# An antibody Fv against a bacterial endonuclease

The binder covered a lysine-rich surface of a bacterial endonuclease, formed by a helical stretch near the C-terminus, the tail beyond it and nearby loops. All structures and effects on binding came from a model, with nothing measured in the laboratory.

Target: MYLYIVQSQKDFSFYIGTTERLMERLKEHNKGLSTFTRTKRPWILVYCEWYRSKTDCLKRERQLKKHKMGWRKIKERIKNSIMRG

Starting Fv: VH: EVQLVQSGAEVKKPGESLKISCKGSGYIDAYTLIGWVRQMPGKGLEWMGIILPSKNRVRYSPSFQGQVTISADKSISTAYLQWSSLKASDTAMYYCARGHLIYDDDNFWGQGTLVTVSS VL: DIQMTQSPSSLSASVGDRVTITCRASQSVRFEFNWYQQKPGKAPKLLIYAADDLQSGVPSRFSGSGSGTDFTLTISSLQPEDFATYYCQQYLDGPYTFGQGTKVEVK

Predicted complex (target, then binder):
């Protein structure tokens, strides 16, 4: 199961989600099949983690959405992937 | 130290055009954002829009979309706020503010530009 | 748009008082949240970023707390230079809206 982070190319916003099928989910976001992400298309993948356990992946998603230090450290680590090209 | 220096105060008539500037001194990188904030006399702060100069990407507040143009010239570290036709209701203080896509504590403000629009 | 509502709109206080200002977001902004101080004729100054992180050069009597929708700025012992207007701002999603401001006045 993948935890993934996409960045809107329309604005500067990020979306954090989980999926079993990363490439298909990215296509869904960019085809406008998700109401939440439709208006901020296109989206690019900037980060992902893979977990064998669905439970571990969901715990990680909760950590990133609720704890600023985890998200802060990822942004800093992947700054070359964020919006500059 | 990082400083944002804005162009001087303006006195204009309704219908005139205006372009005000915000020049950064100090380090500006590819993740640096420049925002514009309006403060009407005796009122609070209103976010107008933001530009990422490295990619020339602009996002406007819905209240200001189509009413102003935000732009930048990264070769001289300068952002601009522009009106094609000023109204008396555009009389306000206008601030530029620096932010950063990565670092939340990268936050610095210009001194403000007072724009007065009257007959 | 995310609406930011500050309370109170103004307050009167004396030097040495503990001052508390609250801000409520219309939907969760997680921790993407700032507090600013503005004195008359001056640009706003960042006090607190990421809900509870103190900006460099800001005195330790200032503190922030909260996450999600409810945020608090606290001045533990008000000083003469702290009489000003305070603004909250969210930066989770644009427009990066400000609260309406809280004026802290001499009692």
């Amino acid at each position: 199961m993948y935890l993934y982070i996409v960045q809107s190319q329309k604005d500067f916003s990020f979306y954090i989600g989980t999926t079993e099928r990363l490439m298909e989910r990215l296509k869904e976001h960019n085809k406008g099949l998700s109401t939440f992400t439709r208006t901020k298309r296109p989206w690019i993948l900037v980060y992902c983690e893979w977990y064998r356990s669905k439970t571990d992946c969901l715990k990680r998603e909760r950590q990133l959405k609720k704890h600023k230090m985890g998200w802060r450290k990822i942004k800093e680590r992947i700054k070359n992937s964020i919006m500059r090209g | 130290e990082v400083q944002l220096v804005q162009s001087g105060a303006e006195v204009k008539k309704p219908g005139e055009s205006l372009k005000i500037s915000c020049k950064g001194s100090g380090y500006i990188d590819a993740y640096t954002l420049i925002g514009w904030v309006r403060q009407m006399p005796g009122k609070g702060l209103e976010w107008m829009g933001i530009i990422l100069p490295s990619k020339n990407r602009v996002r406007y507040s819905p209240s200001f979309q189509g009413q102003v143009t935000i732009s930048a010239d990264k070769s001289i570290s300068t952002a601009y706020l522009q009106w094609s036709s000023l109204k008396a209701s555009d009389t306000a203080m206008y601030y530029c503010a620096r932010g950063h896509l990565i670092y939340d504590d990268d936050n610095f403000w210009g001194q403000g530009t007072l724009v007065t629009v009257s007959s | 748009d995310i609406q930011m509502t500050q309370s109170p709109s103004s307050l009167s206080a004396s030097v040495g008082d503990r001052v508390t200002i609250t801000c409520r977001a219309s939907q969760s902004v997680r921790f993407e949240f700032n507090w600013y101080q503005q004195k008359p004729g001056k640009a706003p100054k960042l006090l607190i970023y990421a809900a509870d992180d103190l900006q460099s050069g800001v005195p330790s009597r200032f503190s922030g707390s909260g996450s999600g929708t409810d945020f608090t700025l606290t001045i533990s012992s008000l000083q003469p230079e702290d009489f000003a207007t305070y603004y909250c701002q969210q930066y989770l999603d644009g427009p990066y809206t400000f609260g309406q401001g809280t004026k802290v006045e001499v009692k």

Binder residues are labelled HC (heavy chain) or LC (light chain) and numbered sequentially along each chain. Unlabelled residues belong to the target.

## The helical face and neighbouring loops

Round 1 paired HC Y31W with LC D93E, and the predicted effect was positive. In CDR-H1, tryptophan kept tyrosine's hydrogen bond to the K79 backbone while trading contact with I82 for N80. In CDR-L3, the longer glutamate retained the K40 salt bridge and lost an unfavourable approach to D11, possibly easing repulsion. Both swaps entered the running best.

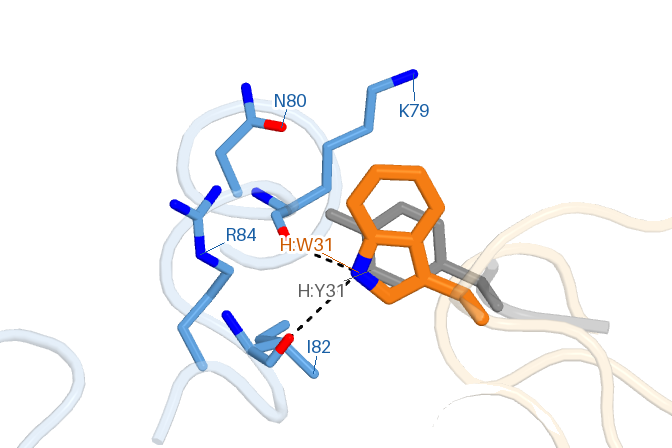
HC Y31W beside K79, N80, I82 and R84, with the old side chain gray, the new one orange and the target blue. Only one of the repeated predictions is pictured each time, with dashes for its possible hydrogen bonds; the text follows the consensus of the predictions, so the two can differ.

HC D104A and LC D52A, in round 2, lowered predicted affinity. The aspartates had formed salt bridges with K75 and K68, respectively. Alanine could supply neither, suggesting that charge pairing mattered at one or both sites.

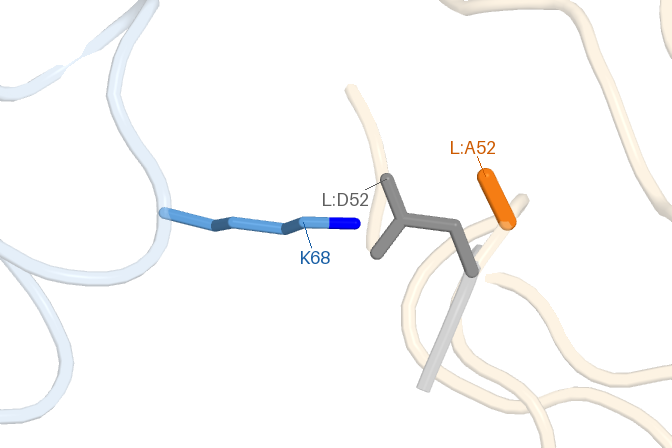
LC D52A beside K68.

Round 3 combined HC L52T, HC L101Y, HC D104Y and LC D53I, with a strongly negative predicted effect. The model could not place the binder reliably. Both leucines had rested against F12, while the aspartates had paired with K75, K68 and R72, so hydrophobic fit and charge pairing may both have suffered.

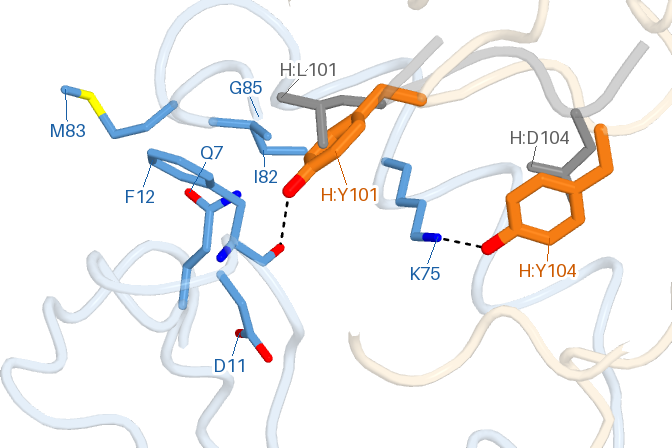
HC L101Y and HC D104Y with Q7, D11, F12, K75, I82 and M83.

With HC L52R and HC I102V in round 4, predicted affinity fell. Arginine still touched F12 and M83, but brought a charge to nonpolar partners. The smaller valine in CDR-H3 kept K75, E76 and K79 but no longer reached I82. Either change could have outweighed the polar contacts gained elsewhere.

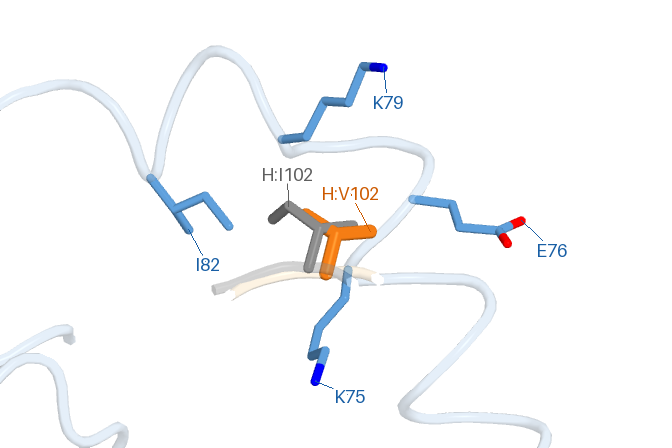
HC I102V beside K75, E76, K79 and I82.

Round 5 tried HC I102Q and HC D104E, and predicted affinity was far lower. No dependable pose emerged. Glutamine made polar a side chain that had lain against the hydrocarbon portions of K75 and K79, and glutamate lengthened the acid facing K75. Their effects could not be separated.

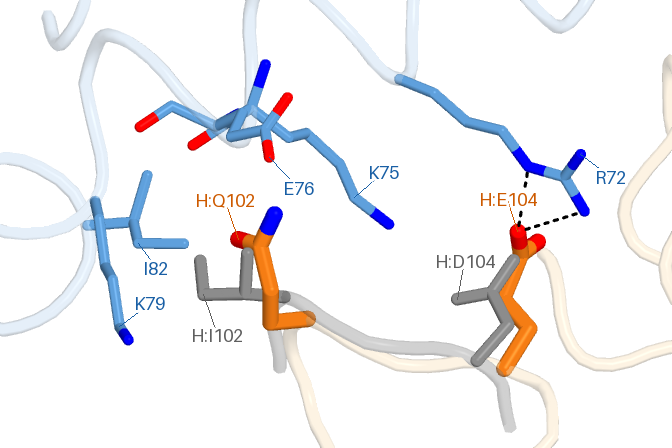
HC I102Q and HC D104E with R72, K75, E76, K79 and I82.

## Around F12 and across the helix

LC F33L and LC G94H raised predicted affinity in round 6. LC position 33 made no lasting target contact before or after. Where glycine had only grazed D11, histidine hydrogen-bonded to its backbone and lay against D11 and F12, the likelier source of the gain. Both were carried forward.

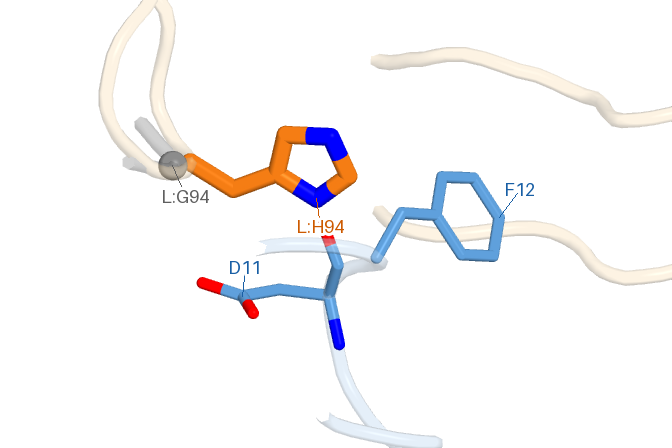
LC G94H beside D11 and F12.

For round 7, HC I102L with LC H94A, the predicted effect was negative. Leucine touched K75 in place of E76. Alanine lost histidine's hydrogen bond and F12 contact, and HC L33 and HC L101 also left F12. Poorer coverage of that ring in this combination may explain the decline.

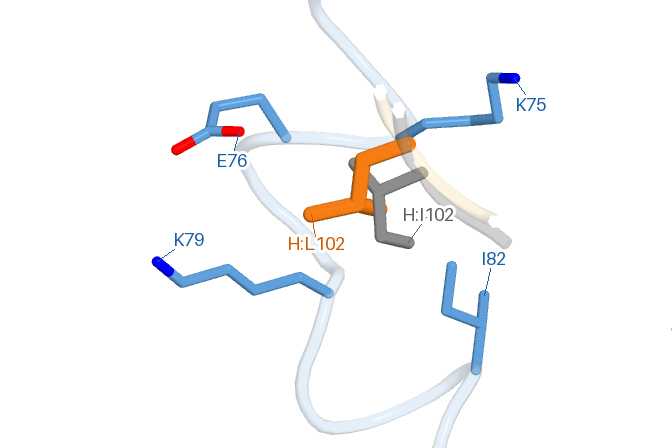
HC I102L beside K75, E76, K79 and I82.

Round 8 introduced HC L52F, LC R30K, LC Y49K and LC D52I; predicted affinity dropped sharply. The pose became too uncertain to interpret. LC R30 and LC Y49 had been marginal contacts, but the swaps also removed a salt bridge to K68, added positive charge near R72 and enlarged the side chain facing F12 and M83.

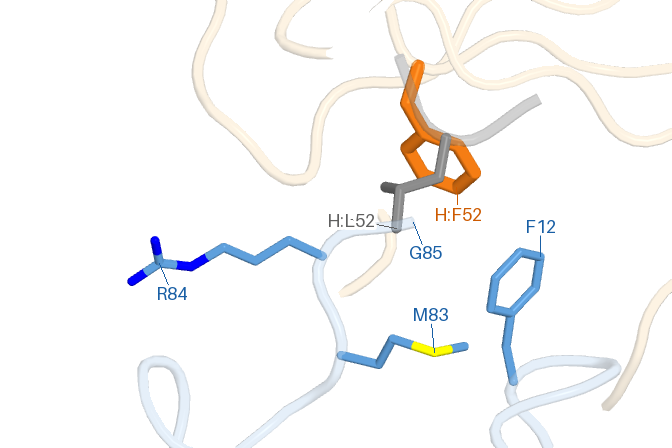
HC L52F with F12, M83, R84 and G85.

HC R59Y and HC I102L left predicted affinity essentially unchanged in round 9. In CDR-H2, tyrosine gave up arginine's hydrogen bonds to the Q9 and K10 backbone and lay along K10 and D11. Leucine exchanged E76 and I82 for K75. Gains and losses apparently balanced, and neither swap was kept.

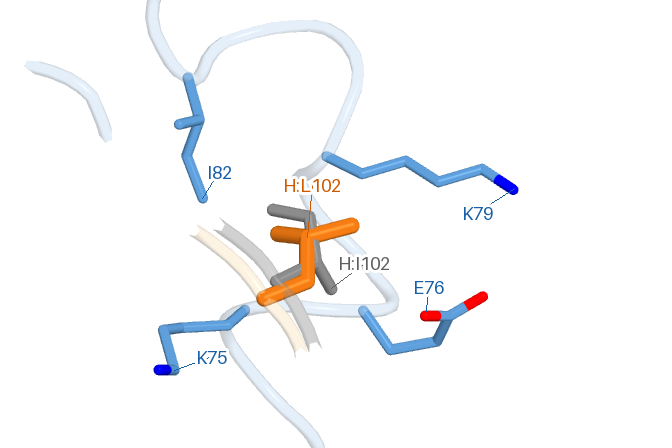
HC I102L with K75, E76, K79 and I82.

## The K68 patch

Round 10 made LC F31R and LC Y49F, and the predicted effect was strongly negative. The CDR-L1 phenylalanine had rested on K68 and W71, whereas arginine lost that fit and placed a like charge beside K68. LC A50 also lost its hydrogen bond to K68. Since the framework residue LC Y49 had only brushed R72, the arginine was the more plausible cause.

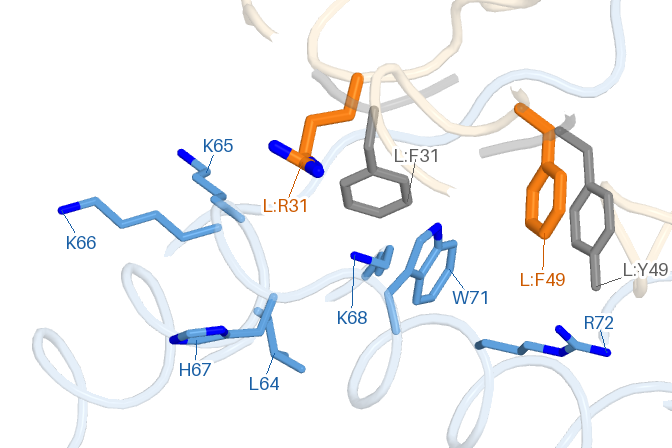
LC F31R and LC Y49F near K65, K66, H67, K68, W71 and R72.

## The D11 loop and K40

In round 11, HC R59Y with LC H94A gave higher predicted affinity. Tyrosine replaced arginine's hydrogen bonds with contact across K10, D11 and K40. Alanine gave up F12 but hydrogen-bonded through its backbone to D11 and K40, although LC E93 lost its salt bridge. Neither swap had helped when paired with HC I102L, so their value seemed to depend on context. Both joined the running best.

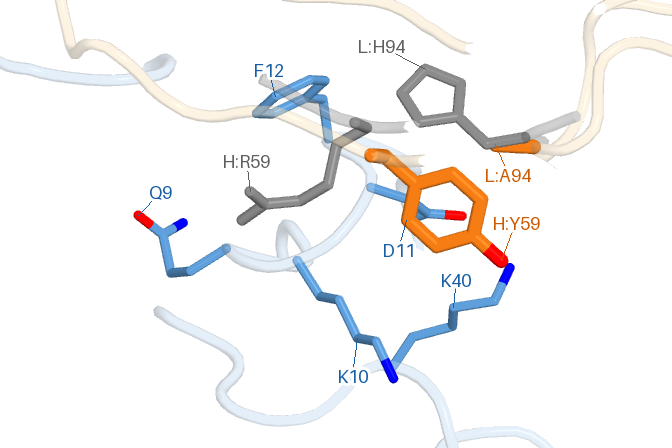
HC R59Y and LC H94A with Q9, K10, D11, F12 and K40.

## From K75 to the tail

The predicted effect of HC N56S and HC I102L in round 12 was about neutral. HC position 56 stayed clear of the target, and leucine again traded E76 and I82 for K75. HC Y103 gained a hydrogen bond to E76 and LC E93 regained K40, while HC L101 left F12. The running best stood.

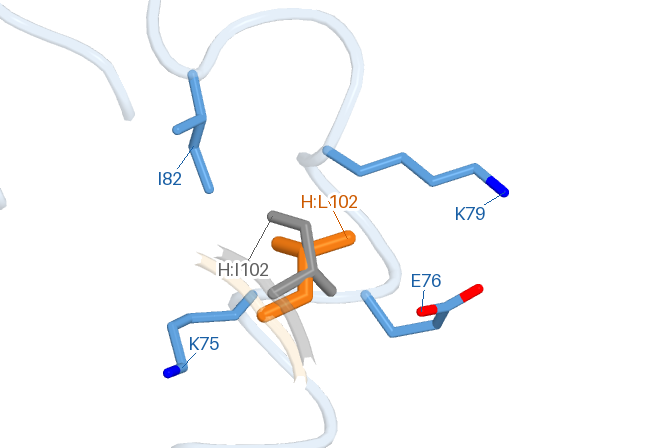
HC I102L shown with K75, E76, K79 and I82.

Round 13 brought HC A30P, HC I102L, LC L92I and LC Y96R, and predicted affinity rose. The contacts shifted much as in the previous round, so they did not explain the gain. The other three positions had little or no target contact and may have acted through loop shape. All four swaps were retained.

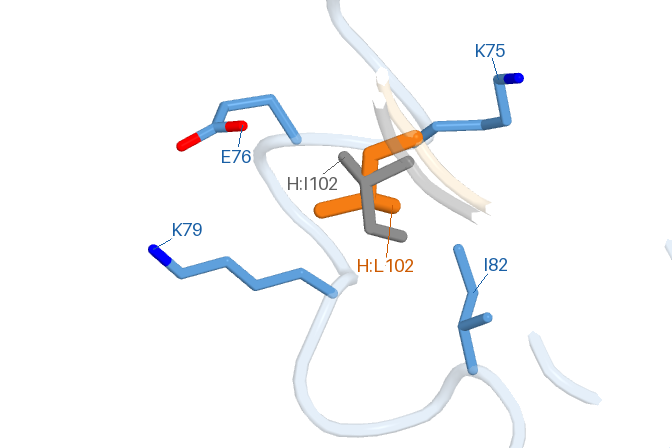
HC I102L next to K75, E76, K79 and I82.

HC W31Y, HC Y59R, HC L102I and LC A94P made predicted affinity much lower in round 14. The tyrosine kept the K79 hydrogen bond and isoleucine regained E76 and I82, but arginine touched only K10. Proline, which has no backbone NH, lost alanine's hydrogen bonds to D11 and K40. A weakened grip on those two residues was a plausible contributor.

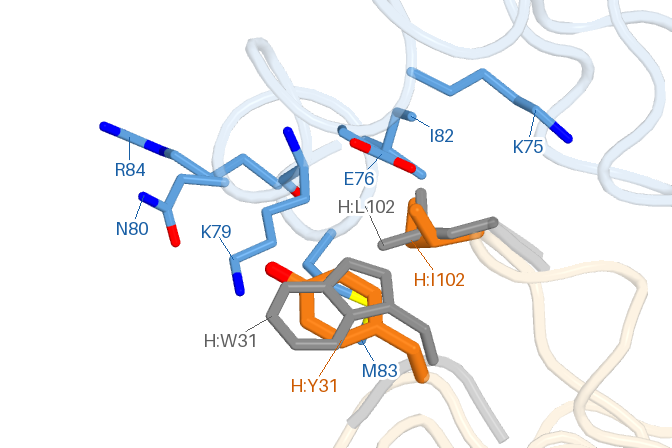
HC L102I and HC W31Y with K75, E76, K79, N80, I82 and M83.

Round 15 combined HC W31Y, HC P53L, HC Y59R and HC H100S, for a large negative predicted effect. The tyrosine shifted from K79 toward N80 and the tail, while arginine lost K40 and put its charge near K10. HC L53 made no lasting contact and HC S100 only skimmed G85, so any effect of theirs was probably indirect.

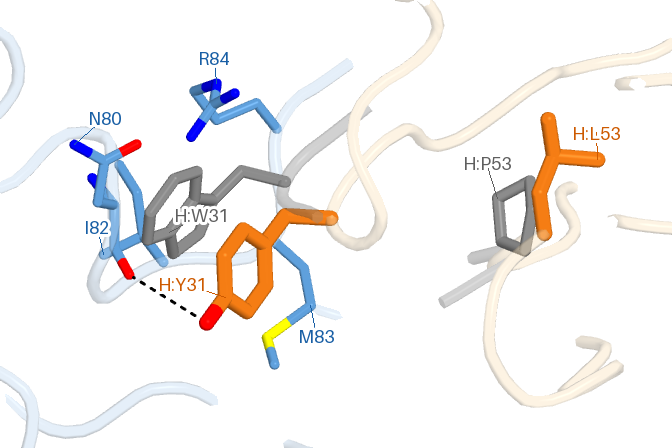
HC W31Y and HC P53L near N80, I82, M83 and R84, with the old binder laid onto the new pose.

## What the target wants from a binder

The best design came from round 13, with a confidently modelled interface and far higher predicted affinity than the start.

Final Fv: VH: EVQLVQSGAEVKKPGESLKISCKGSGYIDPWTLIGWVRQMPGKGLEWMGIILPSKNRVYYSPSFQGQVTISADKSISTAYLQWSSLKASDTAMYYCARGHLLYDDDNFWGQGTLVTVSS VL: DIQMTQSPSSLSASVGDRVTITCRASQSVRFELNWYQQKPGKAPKLLIYAADDLQSGVPSRFSGSGSGTDFTLTISSLQPEDFATYYCQQYIEAPRTFGQGTKVEVK

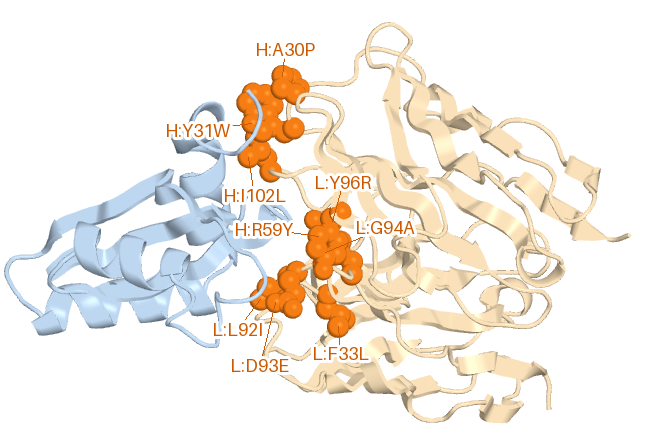
The final complex, with the target pale blue, the binder pale orange and side chains that differ from the start as orange spheres.

The predictions favored acids facing the target's basic residues: LC D52 and LC D53 at K68 and R72, and LC E93 at K40. They favored nonpolar surface from LC F31 against K68 and W71, HC L33 and HC L52 around F12, and leucine or isoleucine at HC 102 along the helix. HC W31 held K79, HC Y103 met E76, and HC Y59 with the small LC A94 covered D11 and K40.

Because swaps came in groups, the warnings are inferences. The predictions argued against removing the acids, placing positive charge beside K68, replacing HC L52, making HC 102 smaller or polar, and putting proline at LC 94.